# Designing a minibinder for CcmA

The binder covers a surface of CcmA, a cell shape determination protein from Flavobacteriaceae, made mostly of strands and a connecting loop, with hydrophobic side chains among polar and charged ones.

Target sequence: MFNSDKKKASGQQDDLVMERNRISKKTTFKGEIISQGDFRIDGTIEGELTTTGKIIIGPDGKVFGKVKCVNADIEGFFDGHLEVKNSLCLKPTAKVSGEVYMESLTVEPGAIFNANCKMLSSIKELNAKTIEAKEERKQDVSEIS

Starting binder: SLEPIFNLQLQIPEDYEGDEYEVEGDGIPSEGQRVRVYLTFEKVKEGDKNVYKTKSRKVVPLN

This is the structural model for those sequences.
């Protein structure tokens, strides 16, 4: 009985998601979801969600637990372990905490991110963009710290 | 994975308009090697708004 079978009137948004699943605002799901589709979360998830698709946490959405996905847009709340293989985007109302693994992070002003994280992307342009750090003689006594 | 895990506290002010934003985080030590991680974000236009997207990351050893 804990599946995402409520895709009623909101199906008018089909051009946004090819194989979408939606957790509606008044729904709390507890358990595990394994999918290949996209998810729009406007309610509460407590547990695990694994997909090869995109996750969208709406402004009222709350997710506690473990999420693995390829791309994520967060307007609401996440606390737990989040793995995003490509891009994580935080909207102004987002609050994200816990552990976060991602390749790329995009932040809109206002979003709150407080997590232990790891960047999974390859290193690029680091040498050209770290001139101010190099000017500190590579010691721990820099004004940056 | 070869990259360090680091603690990051990030909130770009709502009225911030700079072309770049830099934030630092502390590496989670695993064998006493302390590091500091610097993330630089560049302002990018996406649709009607400006957002800040990771541009570069630098890991600096601490003594």
């Amino acid at each position: 009985m804990f599946n995402s079978d409520k895709k009623k009137a909101s199906g008018q948004q089909d051009d946004l998601v090819m194989e979408r699943n939606r957790i509606s605002k008044k729904t709390t799901f507890k358990g595990e979801i394994i999918s290949q589709g996209d998810f729009r979360i406007d309610g509460t998830i407590e547990g695990e969600l694994t997909t090869t698709g995109k996750i969208i946490i709406g402004p009222d959405g709350k997710v506690f637990g473990k999420v693995k996905c390829v791309n994520a847009d967060i307007e609401g709340f996440f606390d737990g372990h989040l793995e995003v293989k490509n891009s994580l985007c935080l909207k102004p109302t987002a609050k994200v905490s816990g552990e976060v693994y991602m390749e790329s992070l995009t932040v809109e002003p206002g979003a709150i991110f407080n997590a232990n994280c790891k960047m999974l992307s390859s290193i690029k342009e680091l040498n050209a963009k770290t001139i101010e750090a190099k000017e500190e003689r590579k010691q721990d006594v820099s004004e940056i710290s | 994975s070869l990259e360090p895990i680091f603690n990051l506290q990030l909130q770009i002010p709502e009225d911030y308009e700079g072309d770049e934003y830099e934030v630092e985080g502390d590496g989670i030590p695993s064998e006493g090697q302390r590091v500091r991680v610097y993330l630089t974000f560049e302002k990018v236009k996406e649709g009607d708004k400006n957002v800040y997207k990771t541009k570069s990351r630098k890991v600096v050893p601490l003594n």

Every structure and effect here comes from comparing computed models, not from measurement. Each design mutates the baseline, the best binder so far. Residues named with numbers up to 63 are the binder's; higher numbers are the target's.

## Design 1

Gln11 contacts target Gly110 and Ile112, while Thr54 hydrogen-bonds to Leu105 and touches Met119. True or false: Gln11 to Leu with Thr54 to Trp favors binding.

False; predicted binding is far worse. No reliable pose emerges, perhaps because tryptophan crowds the pairing with Leu105, though either mutation could be responsible.

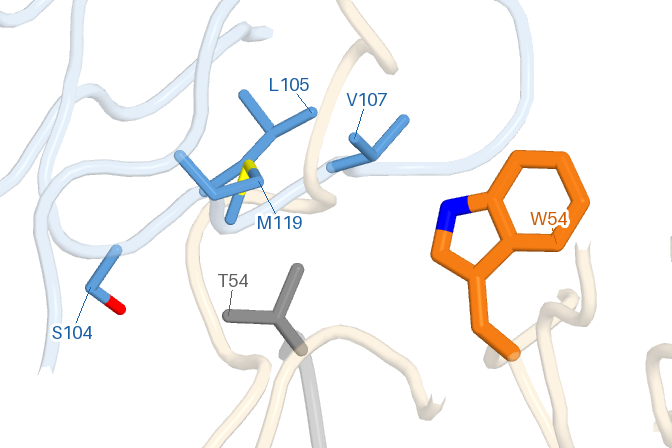
Thr54 to Trp on the baseline pose, with the old side chain gray, the new orange, and target Leu105, Val107 and Met119 blue. Here and below, any dashes link polar atoms that lie close in one sampled model; some don't hold up in repeat predictions, and the text doesn't count them.

## Design 2

Leu8 rests against target Phe113 and Cys117, and Ile12 against Val107 and Pro109. Does mutating both to Phe affect binding at all?

Yes, it greatly weakens predicted binding. The binder's placement becomes uncertain, suggesting that at least one ring fits poorly.

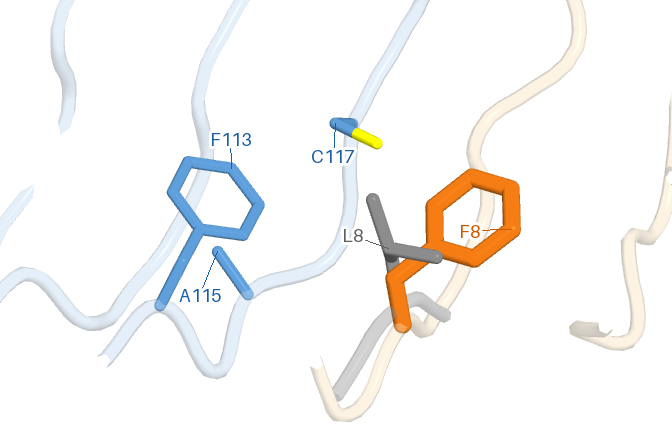
Leu8 to Phe, overlaid on the baseline pose beside target Phe113, Ala115 and Cys117.

## Design 3

Ile28 grazes target Asn116, Arg36 has no lasting contact, and Phe41 meets Leu105. Do Ile28 to Gln, Arg36 to His and Phe41 to Tyr make the binder stick better?

No, modelled binding is much worse. Tyr41 still meets Leu105, but Thr54 loses its backbone pairing and packing there, and Ile12 leaves Val107. The added hydroxyl may disturb this hydrophobic patch.

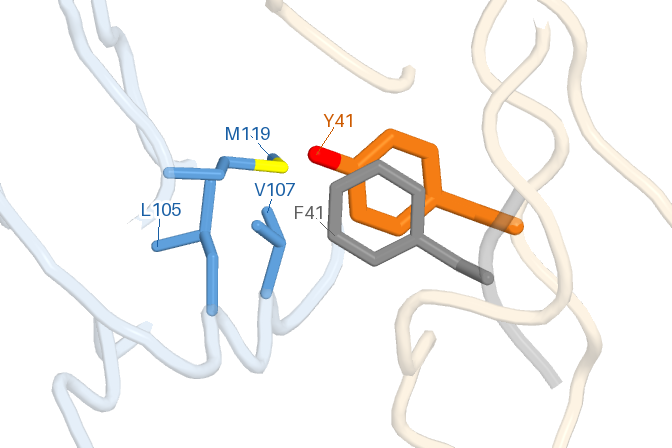
Phe41 to Tyr near target Leu105, Val107 and Met119.

## Design 4

Glu3 touches target Lys118, Leu8 touches Phe113 and Cys117, and Gln9 touches Asn114. Would Glu3 to Arg, Leu8 to Trp and Gln9 to Leu make a stronger or weaker candidate?

Far weaker, by prediction. Arg3 moves to Leu120 and Ser121, Trp8 adds Met119, and Leu9 keeps Asn114. The pose shifts, possibly to accommodate tryptophan.

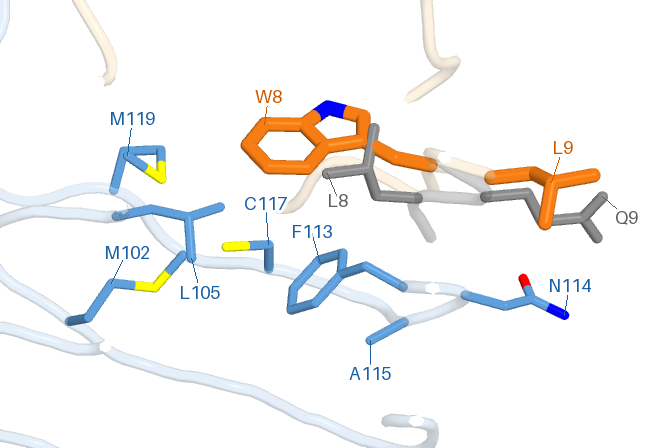
Leu8 to Trp and Gln9 to Leu beside target Phe113, Asn114, Cys117 and Met119.

## Design 5

Ile12 shares a backbone hydrogen bond with target Gly110; Leu62 and Asn63 lack stable contacts. True or false: Ile12 to Pro, Leu62 to Ile and Asn63 to Gln favor binding.

False; they are predicted to disfavor it strongly. Pro12 still touches Val107 and Pro109, but the Gly110 bond disappears, probably because proline has no backbone NH to donate.

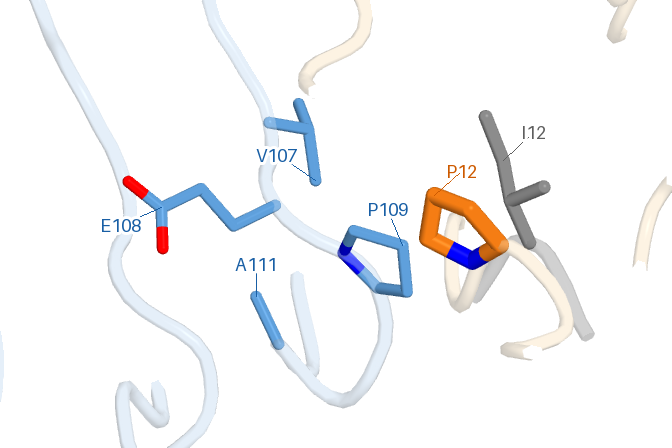
Ile12 to Pro beside target Val107 and Pro109.

## Design 6

Gln11 contacts target Gly110 and Ile112, Lys49 forms a salt bridge with Glu108, and Lys53 brushes Leu105 and Thr106. Do Gln11 to Phe, Lys49 to Glu and Lys53 to Tyr alter binding?

Yes, computed binding falls sharply. There is no dependable pose, and repulsion between Glu49 and Glu108 may contribute.

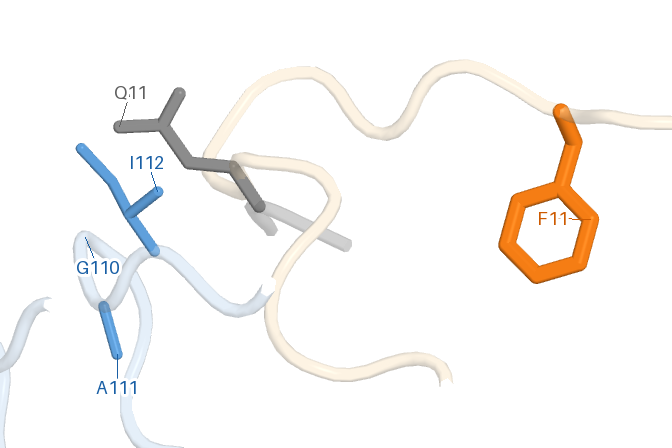
Gln11 to Phe, overlaid on the baseline pose near target Gly110 and Ile112.

## Design 7

Glu24 has no regular target partner, while Thr54 pairs with Leu105. Do Glu24 to Asp and Thr54 to Arg improve the binder's grip?

No, it is expected to be far worse. The binder finds no convincing position; long, charged arginine plausibly suits the hydrophobic Leu105 and Met119 poorly.

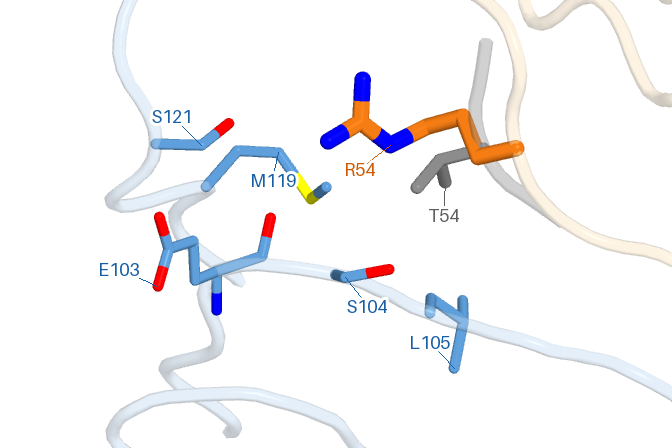
Thr54 to Arg, overlaid on the baseline pose by target Leu105 and Met119.

## Design 8

Leu39 skims target Met119, and Phe41 and Thr54 lean on Leu105. Would Leu39 to Val, Phe41 to Trp and Thr54 to Phe give a stronger or weaker binder?

Much weaker, the prediction suggests. No clear pose results, and two enlarged side chains may be competing for room around Leu105.

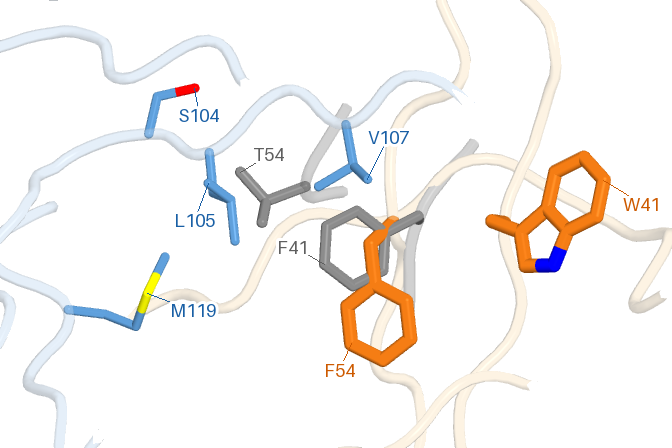
Thr54 to Phe and Phe41 to Trp, overlaid on the baseline pose around target Leu105, Val107 and Met119.

## Design 9

Arg57 lies against target Met119, and Lys58 has no consistent contact. True or false: Arg57 to Met with Lys58 to Gln favors binding.

True; predicted binding improves, and this becomes the baseline. Met57 keeps Met119 and Gln58 grazes Thr130, although Ile12 loses its packing with Val107, and Lys49 with Glu108. These contacts do not explain the gain.

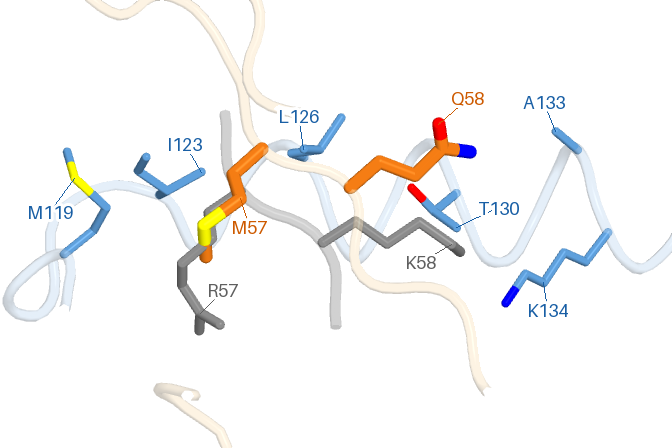
Arg57 to Met and Lys58 to Gln near target Met119, Ile123 and Thr130.

## Design 10

Glu3 now forms a salt bridge with target Lys118 and a hydrogen bond to Ser121. Ile28 touches Asn116, and Val51 touches Thr106 and Glu108. Do Glu3 to Asp, Ile28 to Tyr and Val51 to Ala matter for binding?

Yes, modelled binding weakens greatly. The pose is uncertain; the shorter aspartate and alanine may fall short of their partners.

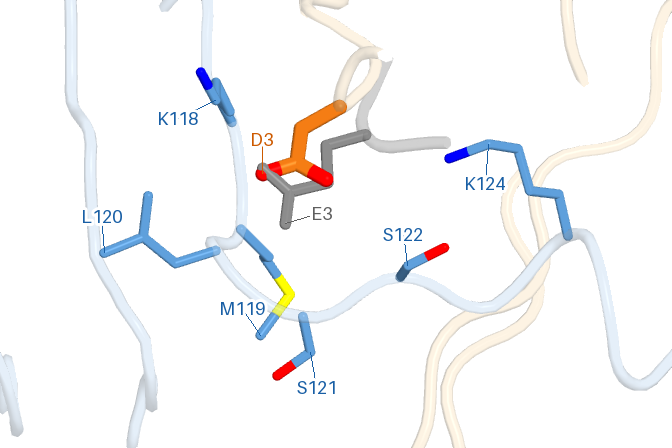
Glu3 to Asp near target Lys118 and Ser121.

## Design 11

Asn7 hydrogen-bonds to target Asn116, Gln11 touches Ile112, and Lys53 skims Ser104 through Thr106. Do Asn7 to Val, Gln11 to Ala and Lys53 to Tyr help the binder stick?

No, predicted binding is far poorer. No trustworthy pose appears, perhaps because valine's side chain cannot hydrogen-bond and alanine offers little packing.

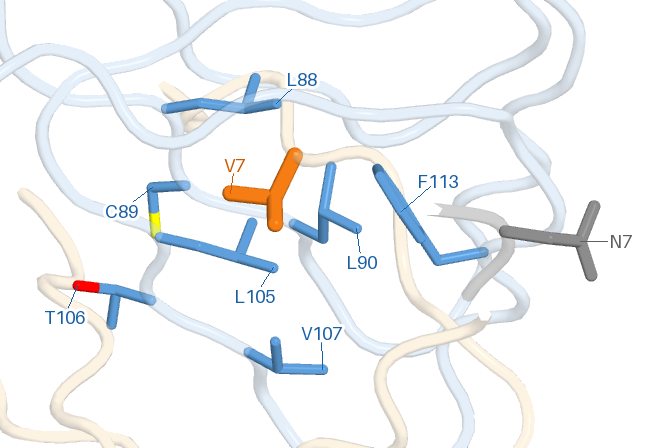
Asn7 to Val, overlaid on the baseline pose with target Leu105, Val107 and Phe113.

## Design 12

Glu3 engages target Lys118 and Ser121, Ile12 meets Pro109 and Gly110, and Ile28 touches Asn116. Is a candidate with Glu3 to Tyr, Ile12 to Leu and Ile28 to Gly stronger or weaker?

Far weaker, as computed. Its placement is unresolved; losing Glu3's charge and putting flexible glycine in a strand could both hurt.

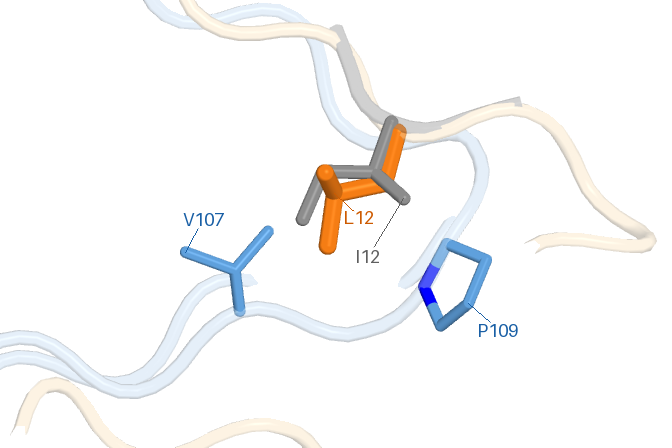
Ile12 to Leu beside target Val107 and Pro109.

## Design 13

Glu3 pairs with target Lys118, Glu14 touches Gly110, and Leu39 brushes Ile123. True or false: Glu3 to Arg, Glu14 to Met and Leu39 to Asn favor binding.

False; expected binding drops steeply. The pose is unreliable. Arginine may repel Lys118, and polar Asn39 may unsettle the binder's fold.

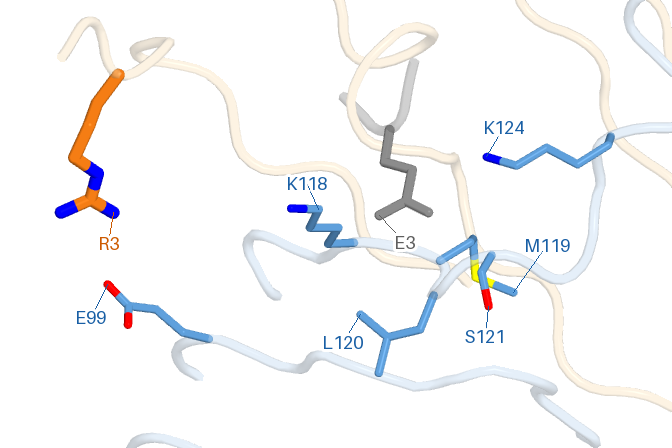
Glu3 to Arg, overlaid on the baseline pose near target Lys118 and Ser121.

## Design 14

Pro29 and Asp48 lack persistent target contacts, while Met57 rests on Met119. Do Pro29 to Asp, Asp48 to Asn and Met57 to Lys do anything to binding?

Yes, they strengthen predicted binding, and all three join the baseline. Lys57 only grazes Met119, Ser122 and Glu125, while Lys49 regains its packing against Glu108. Removing the neighboring negative charge at 48 might help that pairing, but no mutation is tested alone.

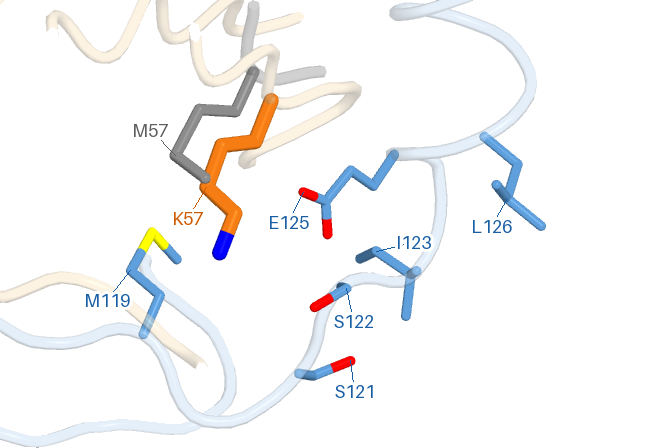
Met57 to Lys near target Met119, Ser122 and Glu125.

## Design 15

Leu10 touches target Val107, and Val51 touches Thr106 and Glu108. Lys49 bridges to Glu108 but sits near the like-charged Lys91. Do Leu10 to Ile, Lys49 to Phe and Val51 to Gln improve binding?

No, predicted binding stays roughly level, so the baseline stands. Phe49 loses Glu108, while Gln51 hydrogen-bonds to it and Ile10 adds packing against Phe113. Gains and losses may cancel.

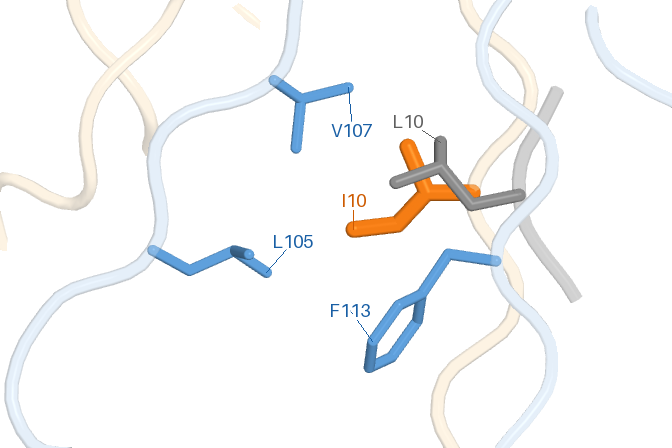
Leu10 to Ile among target Leu105, Val107 and Phe113.

## Design 16

Pro4 brushes target Cys117 and Lys118; Tyr52 pairs with Val107's backbone and lies against Pro109. Would Pro4 to Val with Tyr52 to Ile bind more strongly or more weakly?

Much more weakly, by prediction. Val4 stays peripheral, and Ile52 keeps the backbone bond but loses Pro109. Aromatic rings stack well on proline, so that loss is a plausible cause.

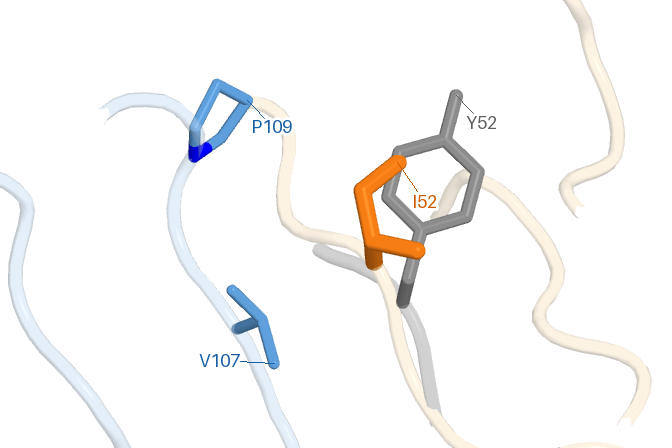
Tyr52 to Ile beside target Val107 and Pro109.

## Design 17

Phe6 pairs with target Cys117's backbone and nestles against Cys117 and Met119; Lys53 skims Leu105 and Thr106. True or false: Phe6 to Gln with Lys53 to His favors binding.

False; modelled binding is far worse. His53 hydrogen-bonds to Thr106, but Gln6 merely grazes Asn116, and the pose shifts so that Ile5 pairs with Cys117. The phenyl ring probably helps hold the strand in register.

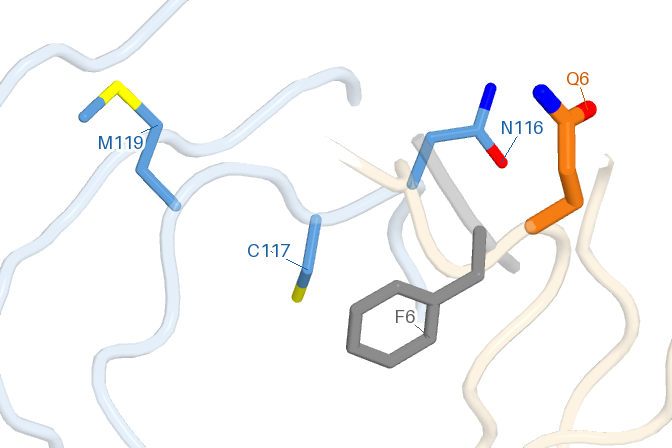
Phe6 to Gln near target Asn116, Cys117 and Met119.

## Design 18

Ile12 touches target Pro109 and bonds to Gly110, while Pro13 brushes Pro109. Do Ile12 to Trp and Pro13 to Val change binding at all?

Yes, predicted binding weakens sharply. Trp12 only grazes Ala111, Val13 skims Pro109 and Gly110, and Leu10 loses Val107. Added bulk or lost proline rigidity may distort the loop, costing the Gly110 bond.

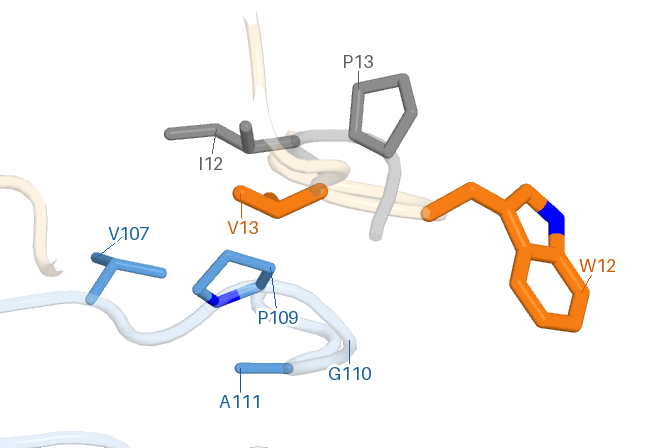
Ile12 to Trp and Pro13 to Val near target Pro109, Gly110 and Ala111, with the old binder overlaid on the new pose.

## What the predictions favor

The best design is Design 14, predicted to bind far better than the start. It carries Pro29 to Asp, Asp48 to Asn, Arg57 to Lys and Lys58 to Gln.

Its sequence: SLEPIFNLQLQIPEDYEGDEYEVEGDGIDSEGQRVRVYLTFEKVKEGNKNVYKTKSKQVVPLN

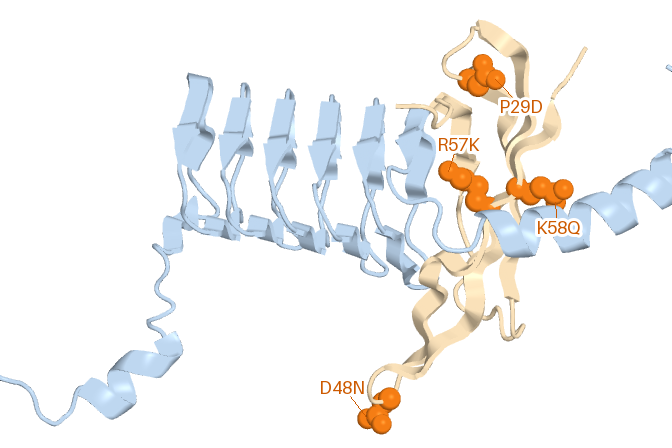
The final complex, with the target pale blue, the binder pale orange and side chains that differ from the start as orange spheres.

The predictions favor backbone pairing along two stretches: binder positions 6, 8, 10 and 12 with target Cys117, Ala115, Phe113 and Gly110, and positions 52 and 54 with Val107 and Leu105.

Because mutations come in groups, side-chain preferences are inferences. The models favor Phe at 6 and 41, Tyr at 52, medium aliphatic residues at 8, 10 and 12, and compact Thr at 54. Around these, Glu3 meets Lys118, Asn7 bonds to Asn116, and Gln11 touches Ile112. Target Glu108 appears to accept either Lys49 or Gln51 as a polar partner.

The predictions disfavor bulky replacements at 8, 12 and 54, proline at 12, and removing the rings at 6 and 52. Both improvements leave this central set of residues intact and change only the interface's edge or positions beyond it.